Side-chain substitutions in a minibinder against a bacterial phosphoesterase

The target is a bacterial phosphoesterase, possibly a single domain of a larger protein. Its sequence is: MRAMLVGVISDTHGHQPAVAKALRLLAARRVDCVVHCGDVDDVSTMQLFAGTPLHLVLGNCDPPLHRLRPVAEEIGIHLHGRFGHLELGGSRLAFLHGDDPRRLDYTIRSGAYDVVLHGHTHLRRCVLIGSTCVVNPGALVRVAQPTVALLHLPSRHVEFLDVPIS

The site consists mostly of helices and their adjoining loops. The binder is a 68-residue miniprotein that starts as: MRIRVDDDSPVDVEALLEAVNAFPDRPFRGSPREARAFRRYLERLRREGRKVSLREVLRAQRRIRRAR

Modelled complex:
């Protein structure tokens, strides 16, 4: 099994300066890829992830998939629609926005994934439910402390990083 | 619910340049030469201080990828 470091970001809501600072923090930690759990809000903000090995799912505030897909392909990011899954270094990950709470609950309780990543609530989360580690990285806007997360695999250790917005 | 116009949406040049500089060794759907050319383009935009749209940035990226 190969150790992997995953940057986790969500609910960036069009705040391009905050995204740039978050990417700088993640890059300083030498992440292998980044998962964005939705609510990027616009294509100009999505563009900031060009050159990043990004996996993006759509949230409730995002434009429809057909508007985003051509640009995502052009800048080389992985757009997963409303649900994504990956296997990284032997670990099974699911990611979705979480604005459908029944689907989120089902995904968590399915036993199919070692980690479930989500957003939507803007609240940091790191809990073990059954054998599944559930992570919400927080948000970059409309929160007292903007954060992103680092997910270490296969250990599933999670660190939250404060994003300095001022 | 928020819906944004893609092609005419403004690009924050400082933010984009900072993001590109965060991952300098990762190819951005191109060679390292293409990545450096794109960085130089963004640096020029920053020096000029002019506003740019997403459409304009994407056209520049396409031009850089086509150049050999």
């Amino acid at each position: 099994m190969r150790a992997m470091l995953v940057g986790v970001i969500s609910d960036t809501h069009g705040h391009q300066p905050a995204v740039a600072k978050a990417l700088r923090l993640l890059a300083a930690r030498r992440v292998d890829c980044v998962v964005h759990c939705g609510d990027v809000d616009d294509v100009s903000t999505m563009q900031l992830f060009a050159g990043t090995p990004l996996h993006l799912v759509l949230g409730n505030c995002d434009p429809p998939l057909h508007r985003l897909r051509p640009v995502a392909e052009e800048i080389g990011i992985h757009l997963h629609g409303r649900f994504g899954h990956l296997e990284l270094g032997g670990s099974r990950l699911a990611f979705l926005h979480g604005d459908d709470p029944r689907r989120l609950d089902y995904t968590i309780r399915s036993g199919a994934y070692d980690v479930v990543l989500h957003g939507h609530t803007h609240l940091r989360r790191c809990v073990l439910i059954g054998s599944t580690c559930v992570v919400n990285p927080g948000a970059l806007v409309r929160v007292a402390q903007p954060t992103v997360a680092l997910l270490h695999l296969p250990s599933r250790h999670v660190e939250f990083l404060d994003v300095p917005i001022s | 619910m928020r819906i944004r116009v893609d092609d005419d949406s403004p690009v924050d040049v400082e933010a984009l340049l900072e993001a590109v500089n965060a991952f300098p060794d990762r190819p951005f759907r191109g060679s390292p030469r293409e990545a450096r050319a794109f960085r130089r383009y963004l640096e020029r935009l920053r020096r000029e201080g002019r506003k740019v749209s997403l459409r304009e940035v994407l056209r520049a990226q396409r031009r850089i990828r086509r150049a050999r």

All structures and effects described here come from computation, and none from experiment.

The binder's first helix and neighboring loops lie along the target from Gln16 to Ala27 and reach Leu48 and Thr52. Its third helix faces the target's Val43, Gln47, Val71 and Glu74. Each mutant is made from, and compared with, the baseline, meaning the best design so far.

Changing binder proline 10 to glutamate leaves predicted binding essentially as it was. The backbone at this loop position gives up hydrogen bonds to the target's Gln16 and Ser44, and binder Arg26 and Phe28 lose some packing. Why these losses cost so little is unclear. Proline stays.

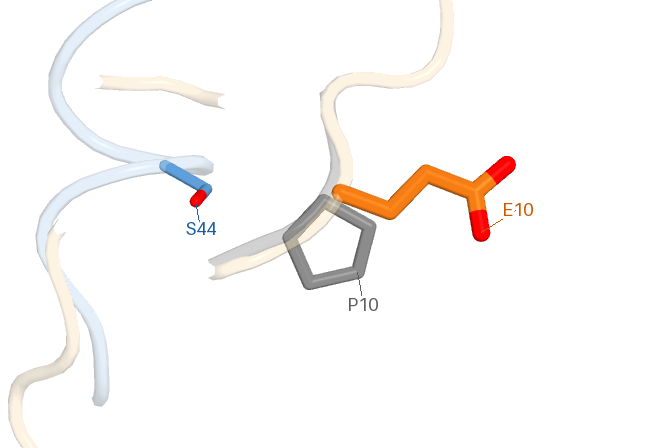
Proline 10 to glutamate beside target Ser44, with the old side chain in gray, the new one in orange and the target in blue. In every panel, a dashed line is a polar contact in that particular model; the text goes by what most predictions agree on, which may be fewer bonds.

With alanine 19 changed to glycine, the binder ends up binding worse in the prediction. The alanine, in the first helix, packs against the target's Leu48, while the mutant has no reliable placement. Glycine removes the methyl group and loosens helices, and either effect could be responsible.

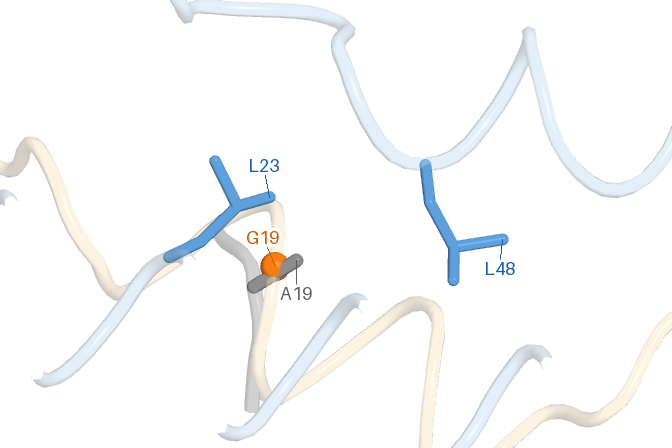
Alanine 19 to glycine, with target Leu23 and Leu48.

Relative to the baseline, alanine 15 to serine together with glutamate 18 to arginine weakens the predicted interaction. Binder Ala15 rests on the target's Gln16, and binder Glu18 packs against target Ala20 and forms a salt bridge with target Arg24. The mutant's position is uncertain. An arginine facing Arg24 plausibly brings repulsion, though the serine may contribute.

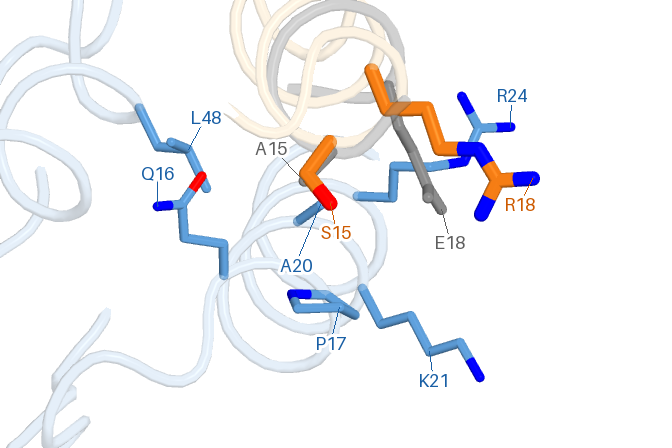
Alanine 15 to serine and glutamate 18 to arginine, with target Gln16, Ala20 and Arg24.

Computationally, the mutant carrying aspartate 12 to tyrosine and alanine 19 to asparagine binds far less favorably than the baseline. Binder Asp12 packs on the target's Gln16 and shares a backbone hydrogen bond with it, while the asparagine replaces the methyl facing target Leu48 with a larger, polar group. No dependable arrangement emerges, and either substitution could be the cause.

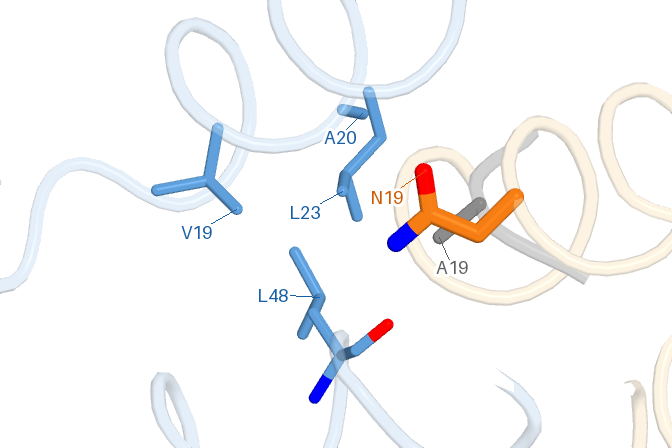
Alanine 19 to asparagine, laid onto the baseline's pose, with target Val19, Ala20, Leu23 and Leu48.

Replacing phenylalanine 23 with valine reduces predicted binding. The ring extends from a binder loop onto the target's Leu23, Ala27 and Thr52, a largely nonpolar patch. The mutant cannot be placed with confidence, and valine is probably too short to cover that surface.

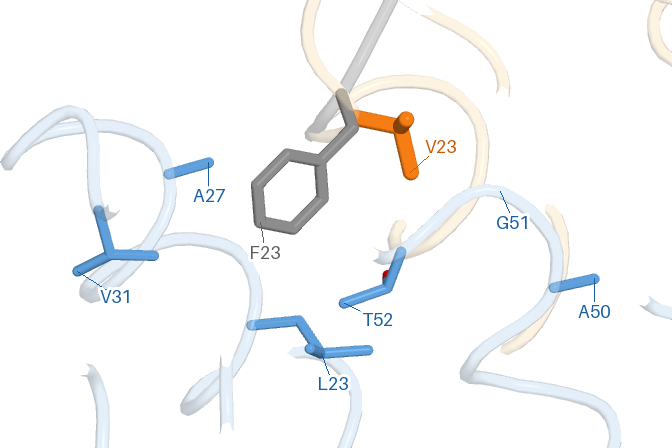
Phenylalanine 23 to valine, with target Leu23, Ala27, Val31 and Thr52.

As for aspartate 25 to serine, the binder is expected to bind about as well as before. Neither side chain keeps steady contact with the target from this loop. Nearby packing increases, while binder Arg62 loses its salt bridge to target Glu74, among other shifts. The baseline is unchanged.

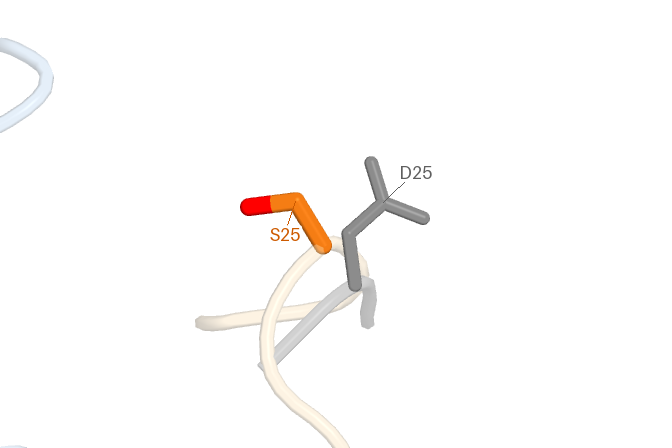
Aspartate 25 to serine, with no target residue close enough to draw.

Combining glutamate 18 to isoleucine with alanine 19 to proline makes the modelled interaction weaker than the baseline's. Isoleucine cannot form the salt bridge to the target's Arg24, and proline tends to disrupt a helix, here just where it meets target Leu48. Both explanations are plausible, and the mutant's placement is too uncertain to choose between them.

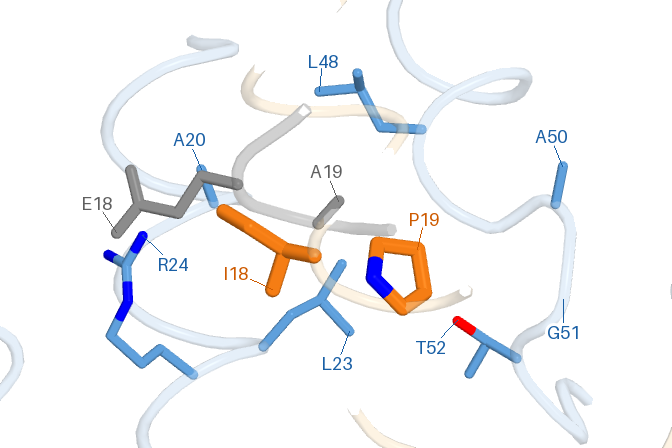
Glutamate 18 to isoleucine and alanine 19 to proline, with target Ala20, Arg24 and Leu48.

The mutant with arginine 4 to lysine and glutamate 18 to arginine is computed to bind less favorably, and finds no convincing position. Binder Arg4 only grazes the target's Asp41 and Arg67, and lysine preserves its charge. The charge reversal opposite target Arg24 is therefore the likelier cause, although it is not tested alone.

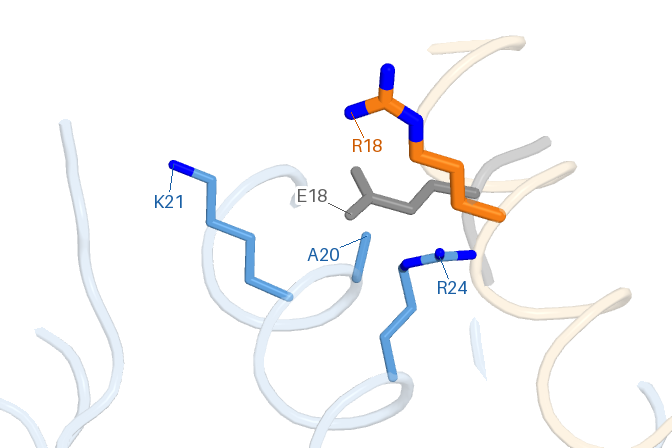
Glutamate 18 to arginine, with target Ala20, Lys21 and Arg24.

Changing leucine 54 to alanine boosts predicted binding by a large margin. In the third helix, the leucine packs on the target's Val43 and Gln47. Alanine keeps Val43, adds target Ser44 and makes a backbone hydrogen bond with Gln47. Binder Val57 and Leu58 now pack on Gln47, and binder Ser9 hydrogen-bonds to Ser44, although a little packing is lost elsewhere. The smaller side chain seems to let the helix settle closer. This mutant becomes the baseline.

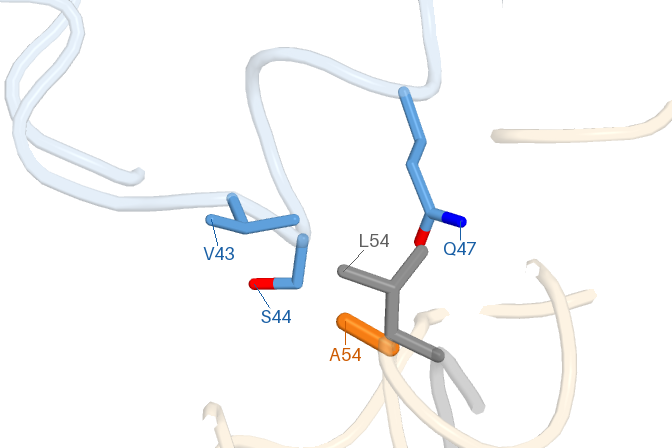
Leucine 54 to alanine, with target Val43, Ser44 and Gln47.

With proline 10 changed to methionine, predicted binding ends up about the same. The backbone keeps its hydrogen bond to the target's Gln16 and adds one to target Ser44. This position appears to work through its main chain, and methionine is not kept.

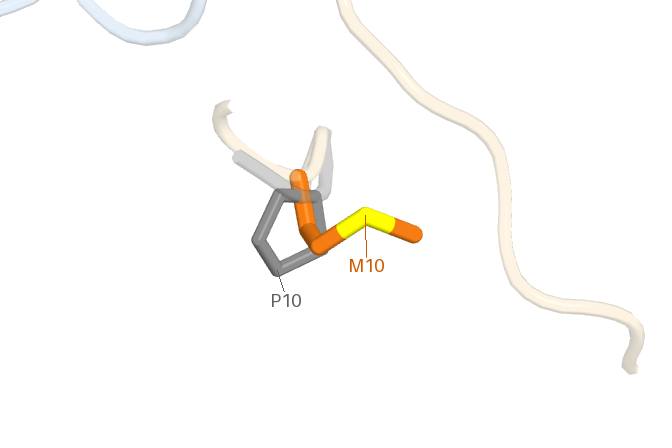
Proline 10 to methionine, with no target residue close enough to draw.

Against the baseline, glutamate 18 to lysine plus alanine 54 to valine makes the predicted interaction much weaker. Lysine loses the salt bridge and hardly reaches the target's Arg24. Valine still packs on target Val43 and Ser44, but the backbone hydrogen bond with target Gln47 disappears, as do those from binder Ser9 and Pro10. The loss cannot be assigned to either substitution alone.

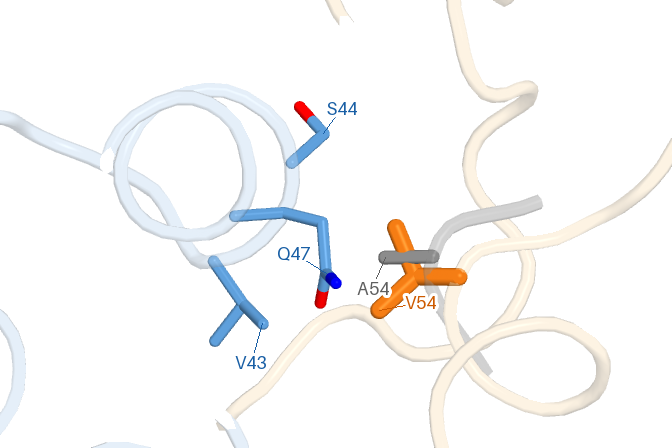
Alanine 54 to valine, with target Val43, Ser44 and Gln47.

In the computation, phenylalanine 23 to tyrosine with proline 27 to glycine gives binding comparable to the baseline. Tyrosine holds on to the target's Leu23 and Ala27 but no longer packs on target Val31 and Thr52. Binder position 27 only brushes the target in either form. An aromatic ring seems sufficient to cover the patch, but neither substitution is adopted.

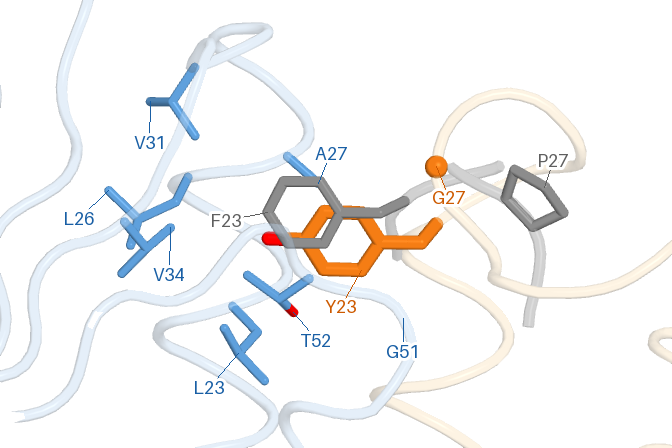
Phenylalanine 23 to tyrosine and proline 27 to glycine, with target Leu23, Ala27, Val31 and Thr52.

Pairing alanine 54 to leucine with glutamine 61 to arginine leaves predicted binding about where it was. Leucine packs only on the target's Val43, and binder Val57 and Leu58 come off target Gln47. However, where the glutamine made only slight contact, arginine hydrogen-bonds to Gln47 and packs on target Ile75. It may be offsetting the cost of the returning leucine. The baseline keeps Ala54 and Gln61.

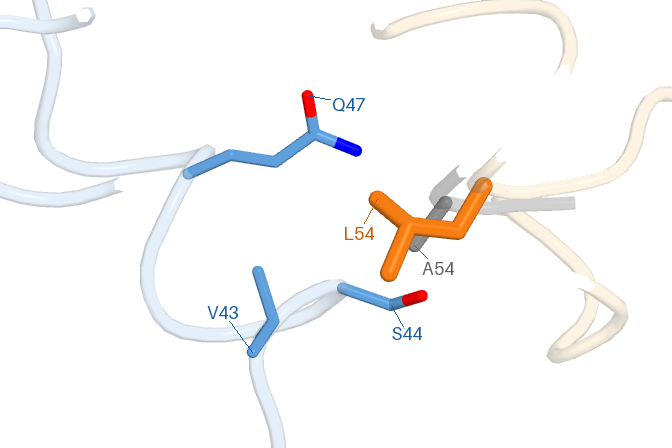
Alanine 54 to leucine, with target Val43, Ser44 and Gln47.

As for aspartate 6 to threonine, the modelled binder does about as well as before. The aspartate forms a salt bridge with the target's Arg67 in the starting design, but in this baseline it only skims that residue. Threonine similarly skims target Val43, so little seems to be at stake. Aspartate stays.

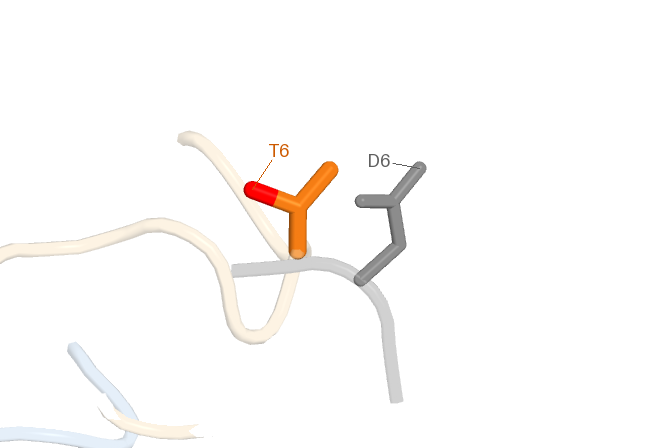
Aspartate 6 to threonine, with no target residue close enough to draw.

Relative to the baseline, alanine 15 to valine weakens the predicted interaction. Valine touches more of the target, adding Pro17 and Leu48 to Gln16. Yet binder Pro10 and Asp12 lose their backbone hydrogen bonds with Gln16, and binder Ser9 loses its bond to target Ser44. The branched side chain probably displaces the preceding loop, at a cost the extra packing does not repay.

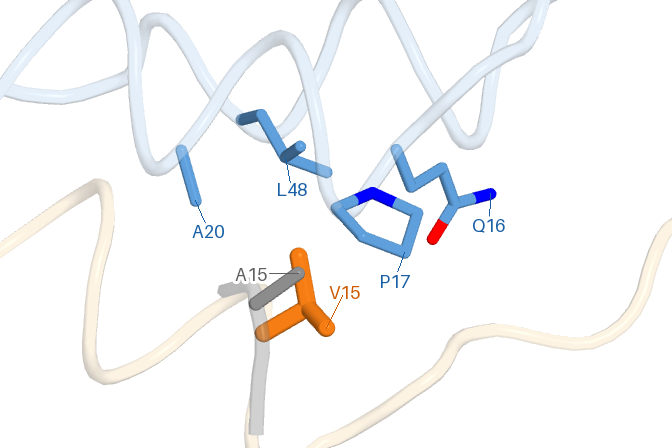
Alanine 15 to valine, with target Gln16, Pro17, Ala20 and Leu48.

Computationally, the mutant carrying proline 10 to glutamate and glutamate 34 to glutamine binds more favorably, and it becomes the baseline. Binder Glu10 retains the backbone hydrogen bond to the target's Gln16, while position 34, in the second helix, has no steady target contact before or after. Binder Ala19 gains packing on target Ala20, and binder Arg62 gains a backbone hydrogen bond with target Glu74. These indirect changes do not clearly explain the gain. Glu10 alone was neutral on the starting design, and neither substitution is isolated on this one.

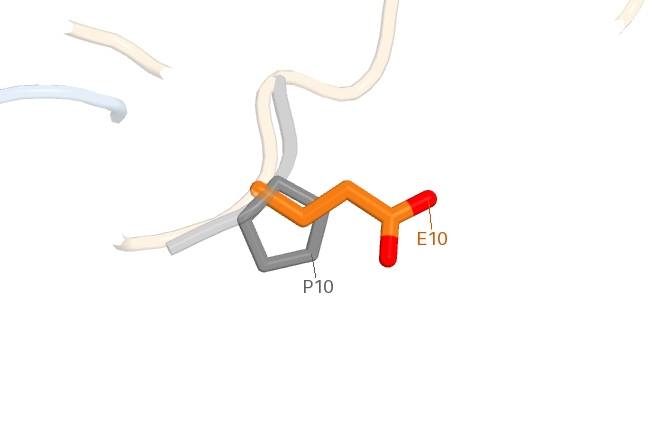
Proline 10 to glutamate, with no target residue close enough to draw.

On this baseline, aspartate 25 to serine leaves predicted binding much as it was. Once again, neither residue engages the target steadily, and the aspartate is retained.

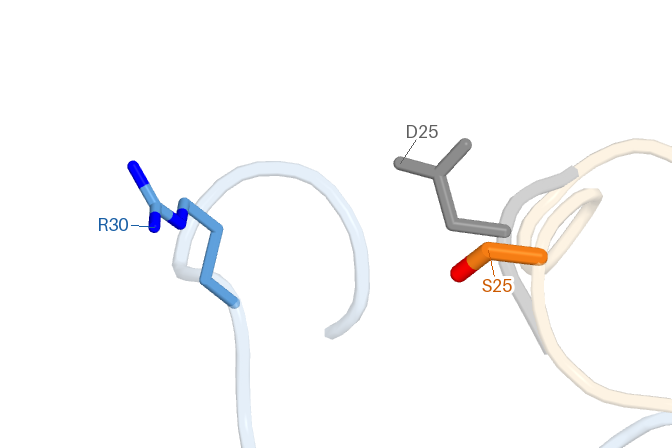
Aspartate 25 to serine, with target Arg30.

The best design carries leucine 54 to alanine, proline 10 to glutamate and glutamate 34 to glutamine. It is predicted to bind far better than the start, with a confidently modelled interface. Its sequence is: MRIRVDDDSEVDVEALLEAVNAFPDRPFRGSPRQARAFRRYLERLRREGRKVSAREVLRAQRRIRRAR

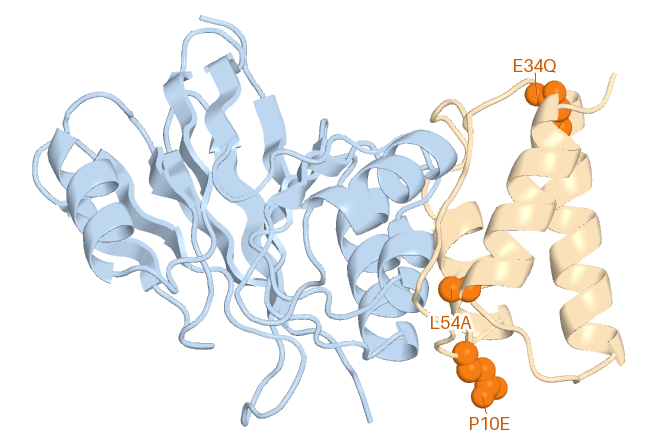
The final complex, with the target in pale blue, the binder in pale orange and the side chains that differ from the start as orange spheres.

The predictions favor small side chains where the binder's helices meet this target closely: alanine at 15 against target Gln16, at 19 against target Leu48, and at 54 against target Val43 and Ser44. Leucine at 54 matches alanine only in the mutant that also has Arg61. They also favor an aromatic ring at binder position 23, over target Leu23 and Ala27, and glutamate at 18, opposite target Arg24. Every mutant lacking that glutamate is predicted to bind worse, though each carries another substitution.

The final model also holds target Gln16 through backbone hydrogen bonds with binder positions 10 and 12, and target Ser44 through binder Ser9. Binder Val57 and Leu58 pack on target Gln47, and binder Arg62 and Arg65 engage target Glu74, although none of these side chains at 9, 57, 58, 62 or 65 is varied. Binder positions 6, 10 and 25 tolerate the replacements tried. The predictions argue against valine at 15 or 23, glycine at 19 and, less directly, asparagine or proline at 19 and a positive charge at 18.